# An antibody Fv against RuvA, mutation by mutation

The target is the Holliday junction branch migration subunit RuvA from Fervidobacterium nodosum: MIEIIEGIYKGRSEGKILVSINGVVFGIITDAESFSEFNEGDKILVYTKLIVSQEDMTIYGFDSKVKKETFEKLIKVSKLGPKTAIKILSSTTVDFLSNAIATGDVEKLSSIPGIGRKTAERMITELKDEFEVVEVNEEMLEAIEALVSLGYSKTQARNAVSKVLKESPNISNVSKIIKEALKILAKI

The starting binder is an antibody Fv: VH: EVQLVQSGAEVKKPGESLKISCKGSGYSEDDGFVGWVRQMPGKGLEWMGVIFPDVSKKRYSPSFQGQVTISADKSISTAYLQWSSLKASDTAMYYCARRLFFGRSYDDDERTDVWGKGTTVTVSS VL: QSVLTQPPSASGTPGQRVTISCSGSSSNIGDFYVYWYQQLPGTAPKLFIYRDNNRPSGVPDRFSGSKSGTSASLAISGLRSEDEADYYCAALDSDESLLVFGTGTKVTVL

Predicted complex (target, then binder):
């Protein structure tokens, strides 16, 4: 119903951010850190999810579309409500959560504040097909950053590392990825 | 276990040359980059540059290009920072560091960054 | 040379929450992960936050990192006397193709 709210930031009050649209002020529940860099009067864009119950109507807000989509998946889990989902999204990255769910890793999930072992097991059972292993390989990111620190552009680094991983898909040692990528970059 | 041992404090006069060292231990030949960081007295951290000893590839921060020489001898796992002619403004603490970019996967936290204890360089008349 | 802007100081009493901002641009914080370092007096810096919001082993969970747009924040909840230190953010910069440090924030425990 309400997918995005774009308006004037009016500050934070009682766990909500306040967003004004032509004199109408919306209270939107977010995690404590989202939008913390904005000042009153700034224009902001908030991805929203309206949750309606018999007793209440609450707008939850997110600073990215990916966070909103992840929230929507989390609240489908039995005994996992919107407030717990906000706490989870405040405590970890979407990539970490996605990988832990997709691989069925109860220990990683239960290390997140707000997720007990029983909740982690329900998340894996109910969400495994909704999440994928994120293709963003940690070794790839580290190799890209290392190459940028050597003076290569982000585009050059990404292209070289991608080629290395395509030609050697099982390579996982960051130093070896960097060495092979440097050979590619030296030929250009 | 990876450790970085930096050479001892130096007291020099303007115009003198200096070469300070950063020796690594407890790592394999696949160890990564060595970065150099300057901290002037009472000031913040400044990135000086980096070397990848395995292929002798290096990059200087623009403000340090031509001011210092970064080098390495991979056979003894040692990186160097060298001045041909010191200035009083070179008075600072100099750190070497490794693994600044070789974070673990989010599931493996057994490695952290590794810093030397620093080498104090004092240049005064 | 590009620089990430931090407040020069922050303070709190034991048990309070202190936040430290790190203001950058689209070429650094907007493009790359943010790292946070703690430097105790007379010691080398130590990594406290990597890739925006992850803690290395041995860093207390009262330290947390976040990022939005071109700004990052380090939060210290339950402030303790041993947290009195200098804190630096860092990120790569795509325009300069090198690492950039923040200006540093001295945290004082009152």
């Amino acid at each position: 119903m309400i997918e995005i709210i774009e308006g004037i930031y009016k500050g934070r009050s009682e766990g909500k951010i306040l967003v004004s649209i032509n004199g109408v002020v919306f209270g939107i529940i977010t995690d404590a850190e989202s939008f913390s860099e904005f000042n009153e009067g700034d224009k902001i864009l908030v991805y929203t999810k309206l949750i309606v119950s018999q007793e209440d109507m609450t707008i939850y807000g997110f600073d990215s579309k990916v966070k909103k989509e992840t929230f929507e998946k989390l609240i489908k889990v039995s005994k996992l409500g919107p407030k717990t989902a906000i706490k989870i999204l405040s405590s970890t990255t979407v990539d970490f959560l996605s990988n832990a769910i997709a691989t069925g890793d109860v220990e990683k999930l239960s290390s997140i504040p707000g997720i007990g072992r029983k909740t982690a097991e329900r998340m894996i059972t109910e969400l495994k097909d909704e999440f994928e292993v994120v293709e963003v390989n940690e070794e790839m990111l580290e190799a890209i950053e290392a190459l940028v620190s050597l003076g290569y552009s982000k585009t050059q680094a990404r292209n070289a590392v991608s080629k290395v991983l395509k030609e050697s898909p099982n390579i996982s040692n960051v130093s070896k990825i960097i060495k092979e990528a440097l050979k590619i970059l030296a030929k250009i | 276990e990876v450790q970085l041992v930096q050479s001892g404090a130096e007291v020099k006069k303007p115009g003198e040359s200096l070469k300070i060292s950063c020796k690594g231990s407890g790592y394999s030949e696949d160890d990564g980059f060595v970065g150099w960081v300057r901290q002037m007295p009472g000031k913040g951290l400044e990135w000086m540059g980096v070397i990848f000893p395995d292929v002798s590839k290096k990059r200087y921060s623009p403000s340090f290009q031509g001011q210092v020489t970064i080098s390495a001898d991979k056979s003894i796992s040692t990186a160097y920072l060298q001045w041909s002619s010191l200035k009083a403004s070179d008075t600072a603490m100099y750190y070497c560091a490794r693994r600044l970019f070789f974070g673990r996967s989010y599931d493996d936290d057994e490695r952290t960054d590794v810093w030397g204890k620093g080498t104090t360089v004092t240049v005064s008349s | 040379q590009s620089v990430l802007t931090q407040p020069p100081s922050a303070s709190g009493t034991p048990g309070q929450r202190v936040t430290i901002s790190c203001s950058g641009s689209s070429s650094n914080i907007g493009d790359f992960y943010v790292y946070w370092y703690q430097q105790l007096p007379g010691t080398a810096p130590k990594l406290f936050i990597y890739r925006d919001n992850n803690r290395p082993s041995g860093v207390p969970d009262r330290f947390s990192g976040s990022k939005s747009g071109t700004s990052a924040s380090l939060a210290i909840s339950g402030l303790r006397s041993e947290d009195e230190a200098d804190y630096y953010c860092a990120a790569l910069d795509s325009d300069e193709s090198l690492l950039v440090f923040g200006t540093g924030t001295k945290v004082t425990v009152l």

The site on RuvA centres on a helix that runs from an acidic stretch (E138, E139, E142, E145) into a more hydrophobic one (A146, V148, L150). A short loop, G151 to S153, leads on to K154, and another helix contributes V174, I178, K179 and L182. At the start, heavy-chain F33, F52 and F102 cover the hydrophobic surface around the target's I178, while the light chain reaches from E138 to K154.

All structures and changes in binding described here come from computation, not measurement. Numbering runs sequentially along each chain rather than following an antibody scheme. Each mutant is compared with the baseline, the best design up to that point.

## 1. Heavy-chain L100->R + light-chain L98->G

Predicted affinity rises with this pair, and the mutant becomes the baseline. Neither position does much directly. Heavy-chain residue 100, in CDR-H3, makes no stable target contact as leucine or arginine. Light-chain L98, in CDR-L3, only grazes the target's V148, and the glycine grazes V148 and S149.

The clearer changes are elsewhere. Heavy-chain F101 settles against the target's V174 and I178, and heavy-chain F102 gains a backbone hydrogen bond to E142, although light-chain R51 loses its salt bridge to that glutamate. A better-seated CDR-H3 may explain the gain, but we cannot assign it to either mutation alone.

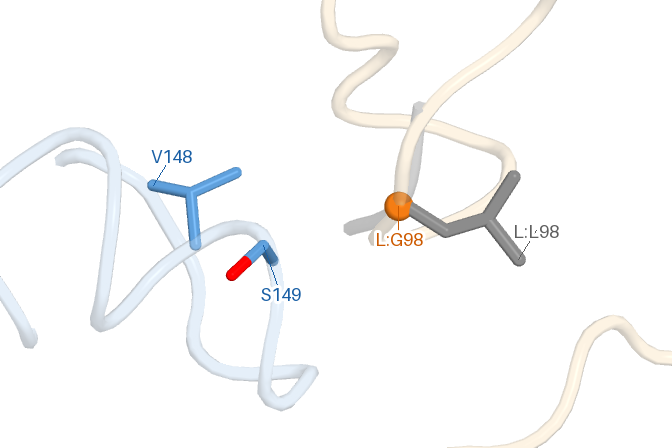
Light-chain L98->G near the target's V148 and S149, with the old side chain in gray, the new residue in orange and target residues in blue. In every panel, a dashed line is a polar contact in that particular model; a bond that most other predictions lack is treated as absent in the text.

## 2. Light-chain L92->V

This mutant is predicted to bind more tightly and takes over as the baseline. The CDR-L3 leucine lies against the target's E145, V148 and S149; the shorter valine keeps E145 and V148, and the pose shifts. Heavy-chain F52 now reaches the target's L150, and light-chain F32 meets L141 and E145.

The shift costs a backbone hydrogen bond from heavy-chain G103 to the target's E142, and the salt bridges of heavy-chain R104 and R111 to E139 and E138. My inference is that the smaller side chain lets nearby aromatic rings fit the helix better, outweighing the polar losses.

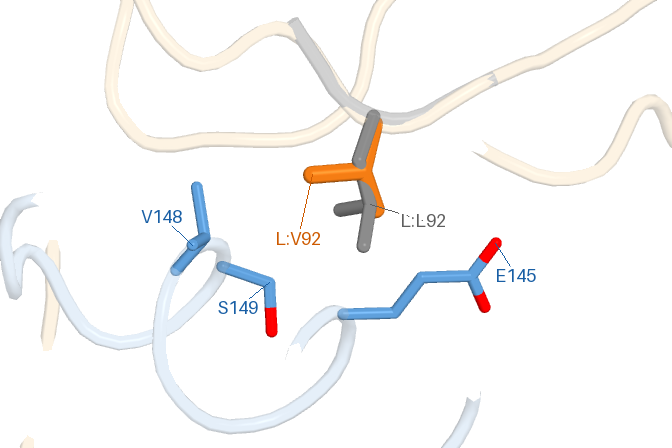
Light-chain L92->V beside the target's E145, V148 and S149.

## 3. Light-chain Y33->F

Predicted affinity holds steady, so the baseline keeps its tyrosine. That CDR-L1 residue rests on the target's L141 and E145, with a backbone hydrogen bond to E145. Phenylalanine preserves these and adds contact with E138 and E142, while heavy-chain R99 picks up a salt bridge to E145. The hydroxyl seems dispensable, but the added contacts bring no evident return.

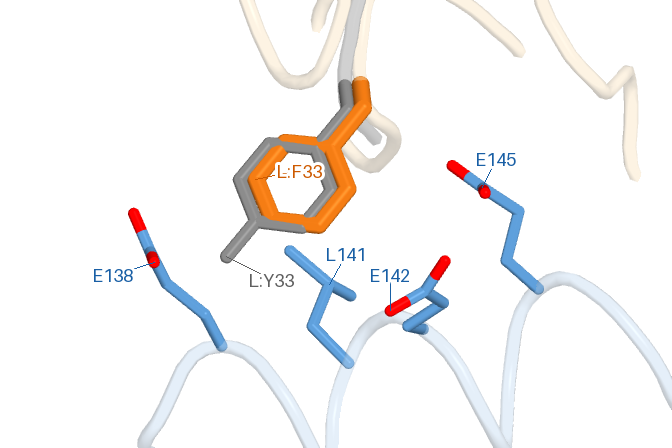
Light-chain Y33->F among the target's E138, L141, E142 and E145.

## 4. Light-chain S97->R

Here predicted affinity rises, and the arginine is carried into the new baseline. The CDR-L3 serine contacts only the target's G151. Arginine extends along G151, Y152 and S153 and hydrogen-bonds to the G151 backbone. Across the interface, heavy-chain R104 recovers its salt bridge with the target's E139.

Loops often leave backbone carbonyls exposed, and arginine has the length and the hydrogen-bond donors to use them. That fit is a plausible source of the gain, perhaps helped by the restored salt bridge.

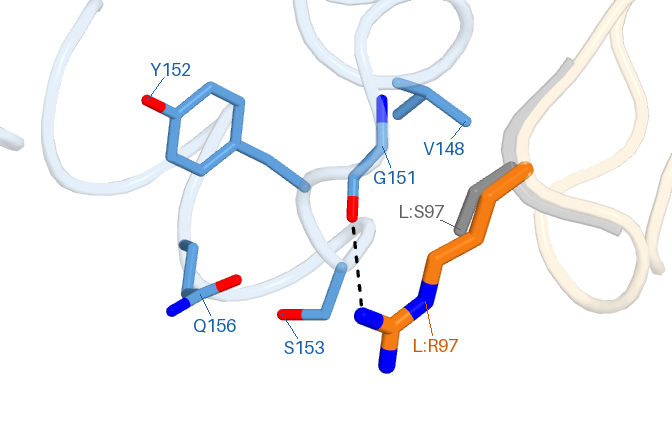
Light-chain S97->R with the target's G151, Y152 and S153, and nearby V148 and Q156.

## 5. Heavy-chain F102->Y

The tyrosine leaves predicted binding about where it was and is not kept. In the current pose, this CDR-H3 phenylalanine only brushes the target's S172 and V174, and tyrosine is equally remote from E142 and V174. The added hydroxyl apparently finds no firm partner.

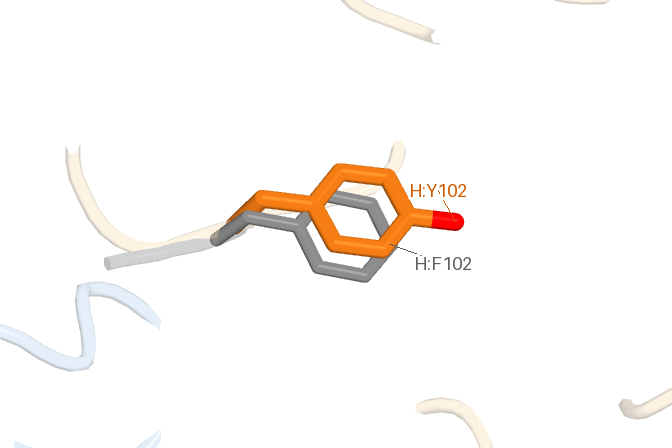
Heavy-chain F102->Y, with no target residue near enough to be drawn.

## 6. Light-chain Y33->F

On the baseline containing light-chain R97, this mutation again makes no real difference to predicted affinity, and the tyrosine stays. Both rings contact the target's L141 and E145 and keep the backbone hydrogen bond to E145; phenylalanine trades E142 for E138. Heavy-chain D31 gains a hydrogen bond to the target's S175, and heavy-chain R104 meets S172, without a net benefit.

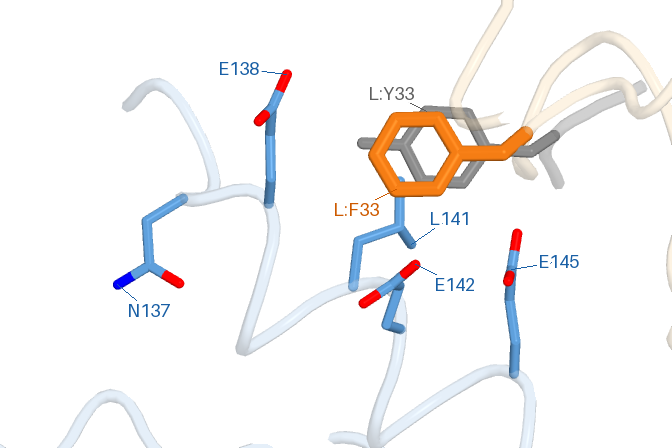
Light-chain Y33->F alongside the target's N137, E138, L141, E142 and E145.

## 7. Light-chain D31->Y

This mutant is predicted to bind about as tightly as the baseline, which is retained. The CDR-L1 aspartate forms a salt bridge with the target's K154. Tyrosine gives that up and instead lies against T93, L141 and K154.

Light-chain F32 exchanges the target's L141 for I144 and V148, light-chain Y35 adds packing against E145, and light-chain R51 loses its packing against E138. It looks like an even trade of a charge pair for nonpolar contact.

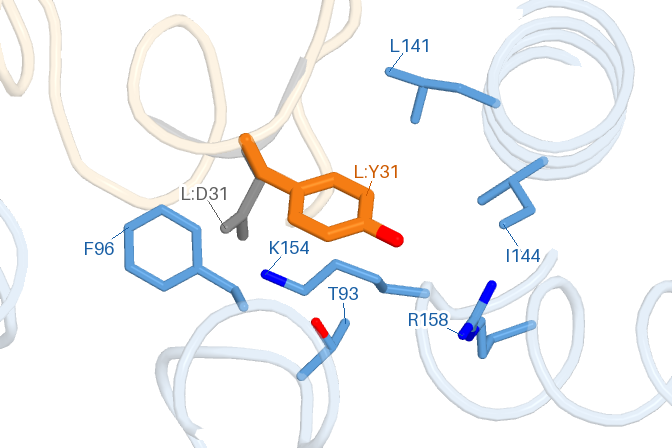
Light-chain D31->Y with the target's T93, F96, L141, I144, K154 and R158.

## 8. Heavy-chain G103->N

Predicted affinity is essentially unchanged, and the glycine remains. This CDR-H3 position skims the target's E139, S172 and N173; asparagine makes firmer contact with N173. Heavy-chain F102 and R104 gain contact with the target's E139 and S172 respectively, while heavy-chain F101 leaves S175 and R104 stops packing against E139. The loop seems to redistribute its contacts without improving them.

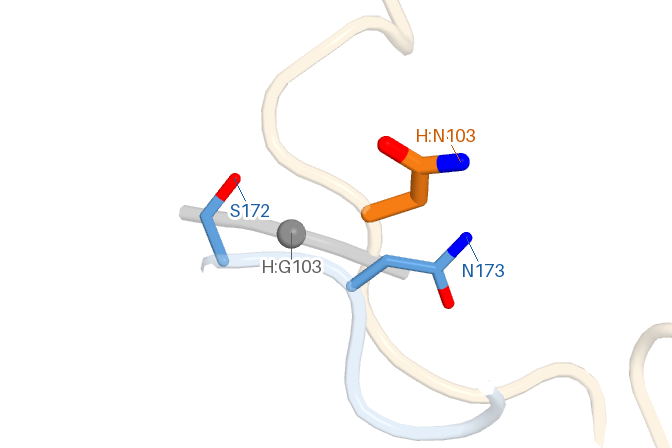
Heavy-chain G103->N next to the target's S172 and N173.

## 9. Heavy-chain F102->Y + light-chain Y33->F

Together, these mutations leave predicted affinity level, just as each does alone, and neither is adopted. Heavy-chain Y102 stays at the fringe, near the target's E142 and V174 rather than S172 and V174. Light-chain F33 again swaps the target's E142 for E138 while holding L141 and E145. Heavy-chain R104 loses its packing against E139, and nothing suggests that the two mutations cooperate.

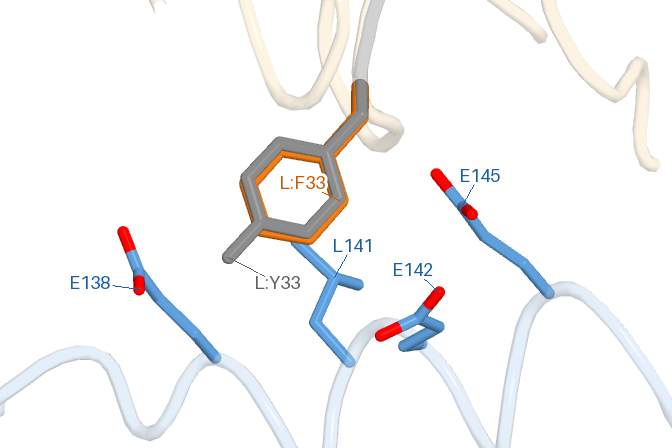
Light-chain Y33->F in the double mutant, with the target's E138, L141, E142 and E145.

## 10. Heavy-chain F52->L

Leucine is predicted to bind about as well, so the baseline stands. The CDR-H2 phenylalanine spans the target's L150, I178, K179 and L182, whereas leucine keeps only L150. Heavy-chain F101 also loses the target's A146. I would expect a penalty for giving up so much hydrophobic packing, and the contacts do not explain its absence.

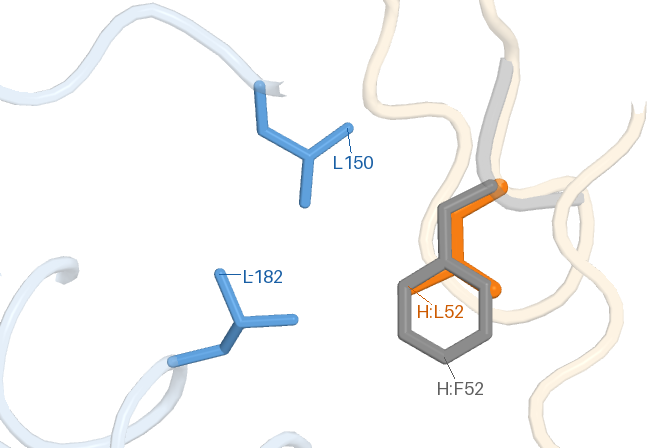
Heavy-chain F52->L near the target's L150 and L182.

## 11. Heavy-chain R99->E

The charge reversal has no appreciable effect on predicted affinity and is not carried forward. In the baseline, this CDR-H3 arginine forms salt bridges with the target's E142 and E145; glutamate has no stable contact. Heavy-chain F101 also loses the target's V174 and S175, and heavy-chain R104 its packing against E139.

Salt bridges can contribute little once the cost of shedding water is paid. That may apply here, though it does not account for the other losses being tolerated.

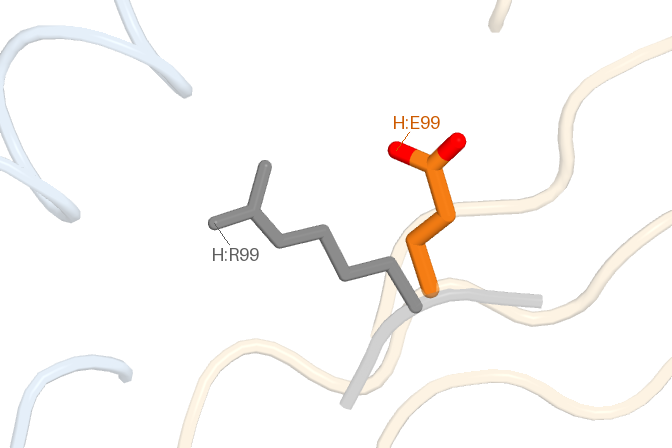
Heavy-chain R99->E, with no target residue close enough to show.

## 12. Heavy-chain D54->A

Predicted binding scarcely moves, and the aspartate is retained. In CDR-H2 it lies against the target's K179 and forms a salt bridge with it, while alanine hardly reaches the lysine. This charge pair, too, appears to add little on balance.

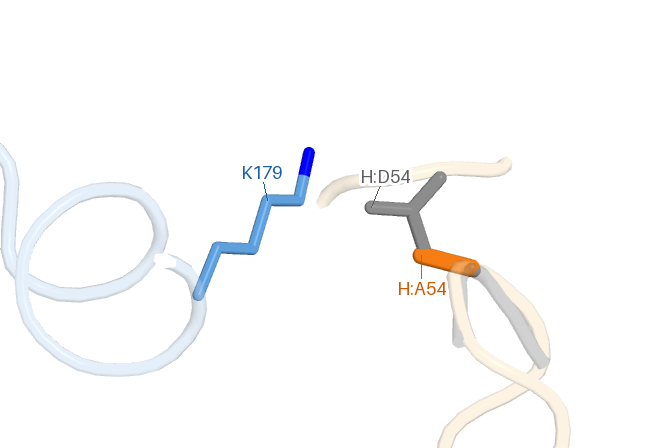
Heavy-chain D54->A opposite the target's K179.

## 13. Light-chain Y35->S

With serine here, predicted affinity is about the same, and the baseline is unchanged. The CDR-L1 tyrosine hydrogen-bonds to the target's E145, but serine makes no lasting contact. Also lost are heavy-chain R99's salt bridge to the target's E142, heavy-chain F101's contact with S175 and heavy-chain R104's packing against E139. Other binder residues surround E145 and may make this hydrogen bond redundant.

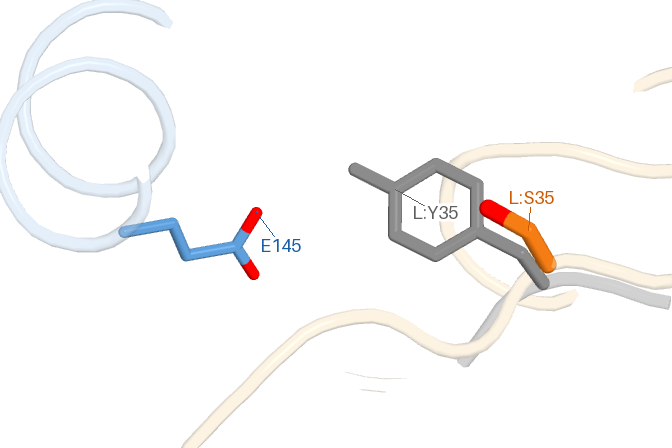
Light-chain Y35->S and the target's E145.

## 14. Heavy-chain V50->Y

The mutant is predicted to bind neither more tightly nor more weakly, and valine stays. This CDR-H2 valine sits just at the edge of contact with the target's S149 and L150, and the larger tyrosine rests against S149. Light-chain Y35 adds packing against the target's E145, while heavy-chain F101 loses S175. There is room for the ring, but filling it brings no apparent advantage.

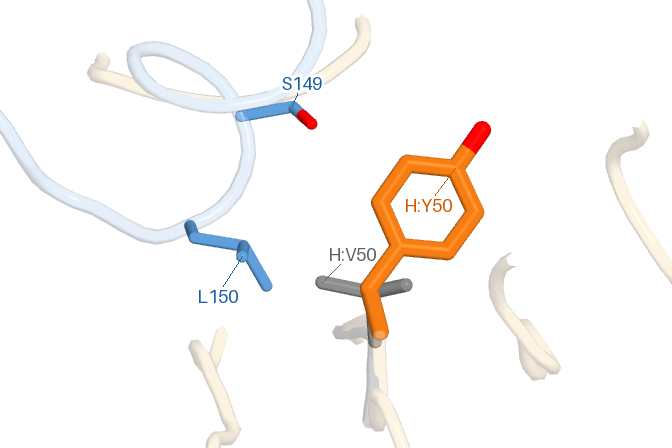
Heavy-chain V50->Y facing the target's S149 and L150.

## The final design

The best design is mutant 4, which carries heavy-chain L100->R + light-chain L92->V + light-chain S97->R + light-chain L98->G. It is predicted to bind far more tightly than the starting Fv, and its interface is modelled with confidence.

Its sequence is: VH: EVQLVQSGAEVKKPGESLKISCKGSGYSEDDGFVGWVRQMPGKGLEWMGVIFPDVSKKRYSPSFQGQVTISADKSISTAYLQWSSLKASDTAMYYCARRRFFGRSYDDDERTDVWGKGTTVTVSS VL: QSVLTQPPSASGTPGQRVTISCSGSSSNIGDFYVYWYQQLPGTAPKLFIYRDNNRPSGVPDRFSGSKSGTSASLAISGLRSEDEADYYCAAVDSDERGLVFGTGTKVTVL

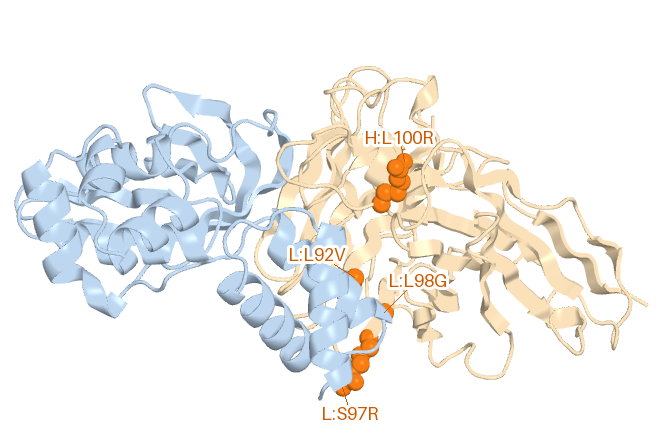
The final complex, with the target in pale blue, the binder in pale orange and the side chains that differ from the start as orange spheres.

## What this target wants from a binder

The predictions favor a compact hydrophobic residue at light-chain 92, against the target's E145 and V148, and a long hydrogen-bond donor at light-chain 97, along the G151 to S153 loop. Valine and arginine each improve predicted binding as single mutations. Heavy-chain R100 and light-chain G98 are favored as a pair, probably for indirect reasons.

In the model, heavy-chain F33, F52 and F101 cover the target's hydrophobic patch of A146, L150, V174, I178 and L182, though leucine also serves at heavy-chain 52. Light-chain F32 and Y33 lie over the target's L141 and E145, with either aromatic ring accepted at light-chain 33. Heavy-chain R99 and R104 and light-chain R51 face the target's glutamates, while heavy-chain D54 and light-chain D31 meet its lysines. Yet the salt bridges at heavy-chain 54 and 99 and light-chain 31 can each be given up without a clear predicted cost.

No mutant is predicted to be plainly worse than its baseline, so the case against any residue is limited. Avoid returning to leucine at light-chain 92 or serine at light-chain 97, and do not expect gains merely from larger side chains at heavy-chain 50, 102 or 103. The predictions favor a good fit of CDR-L3 to the target's helix and adjoining loop over simply adding contacts.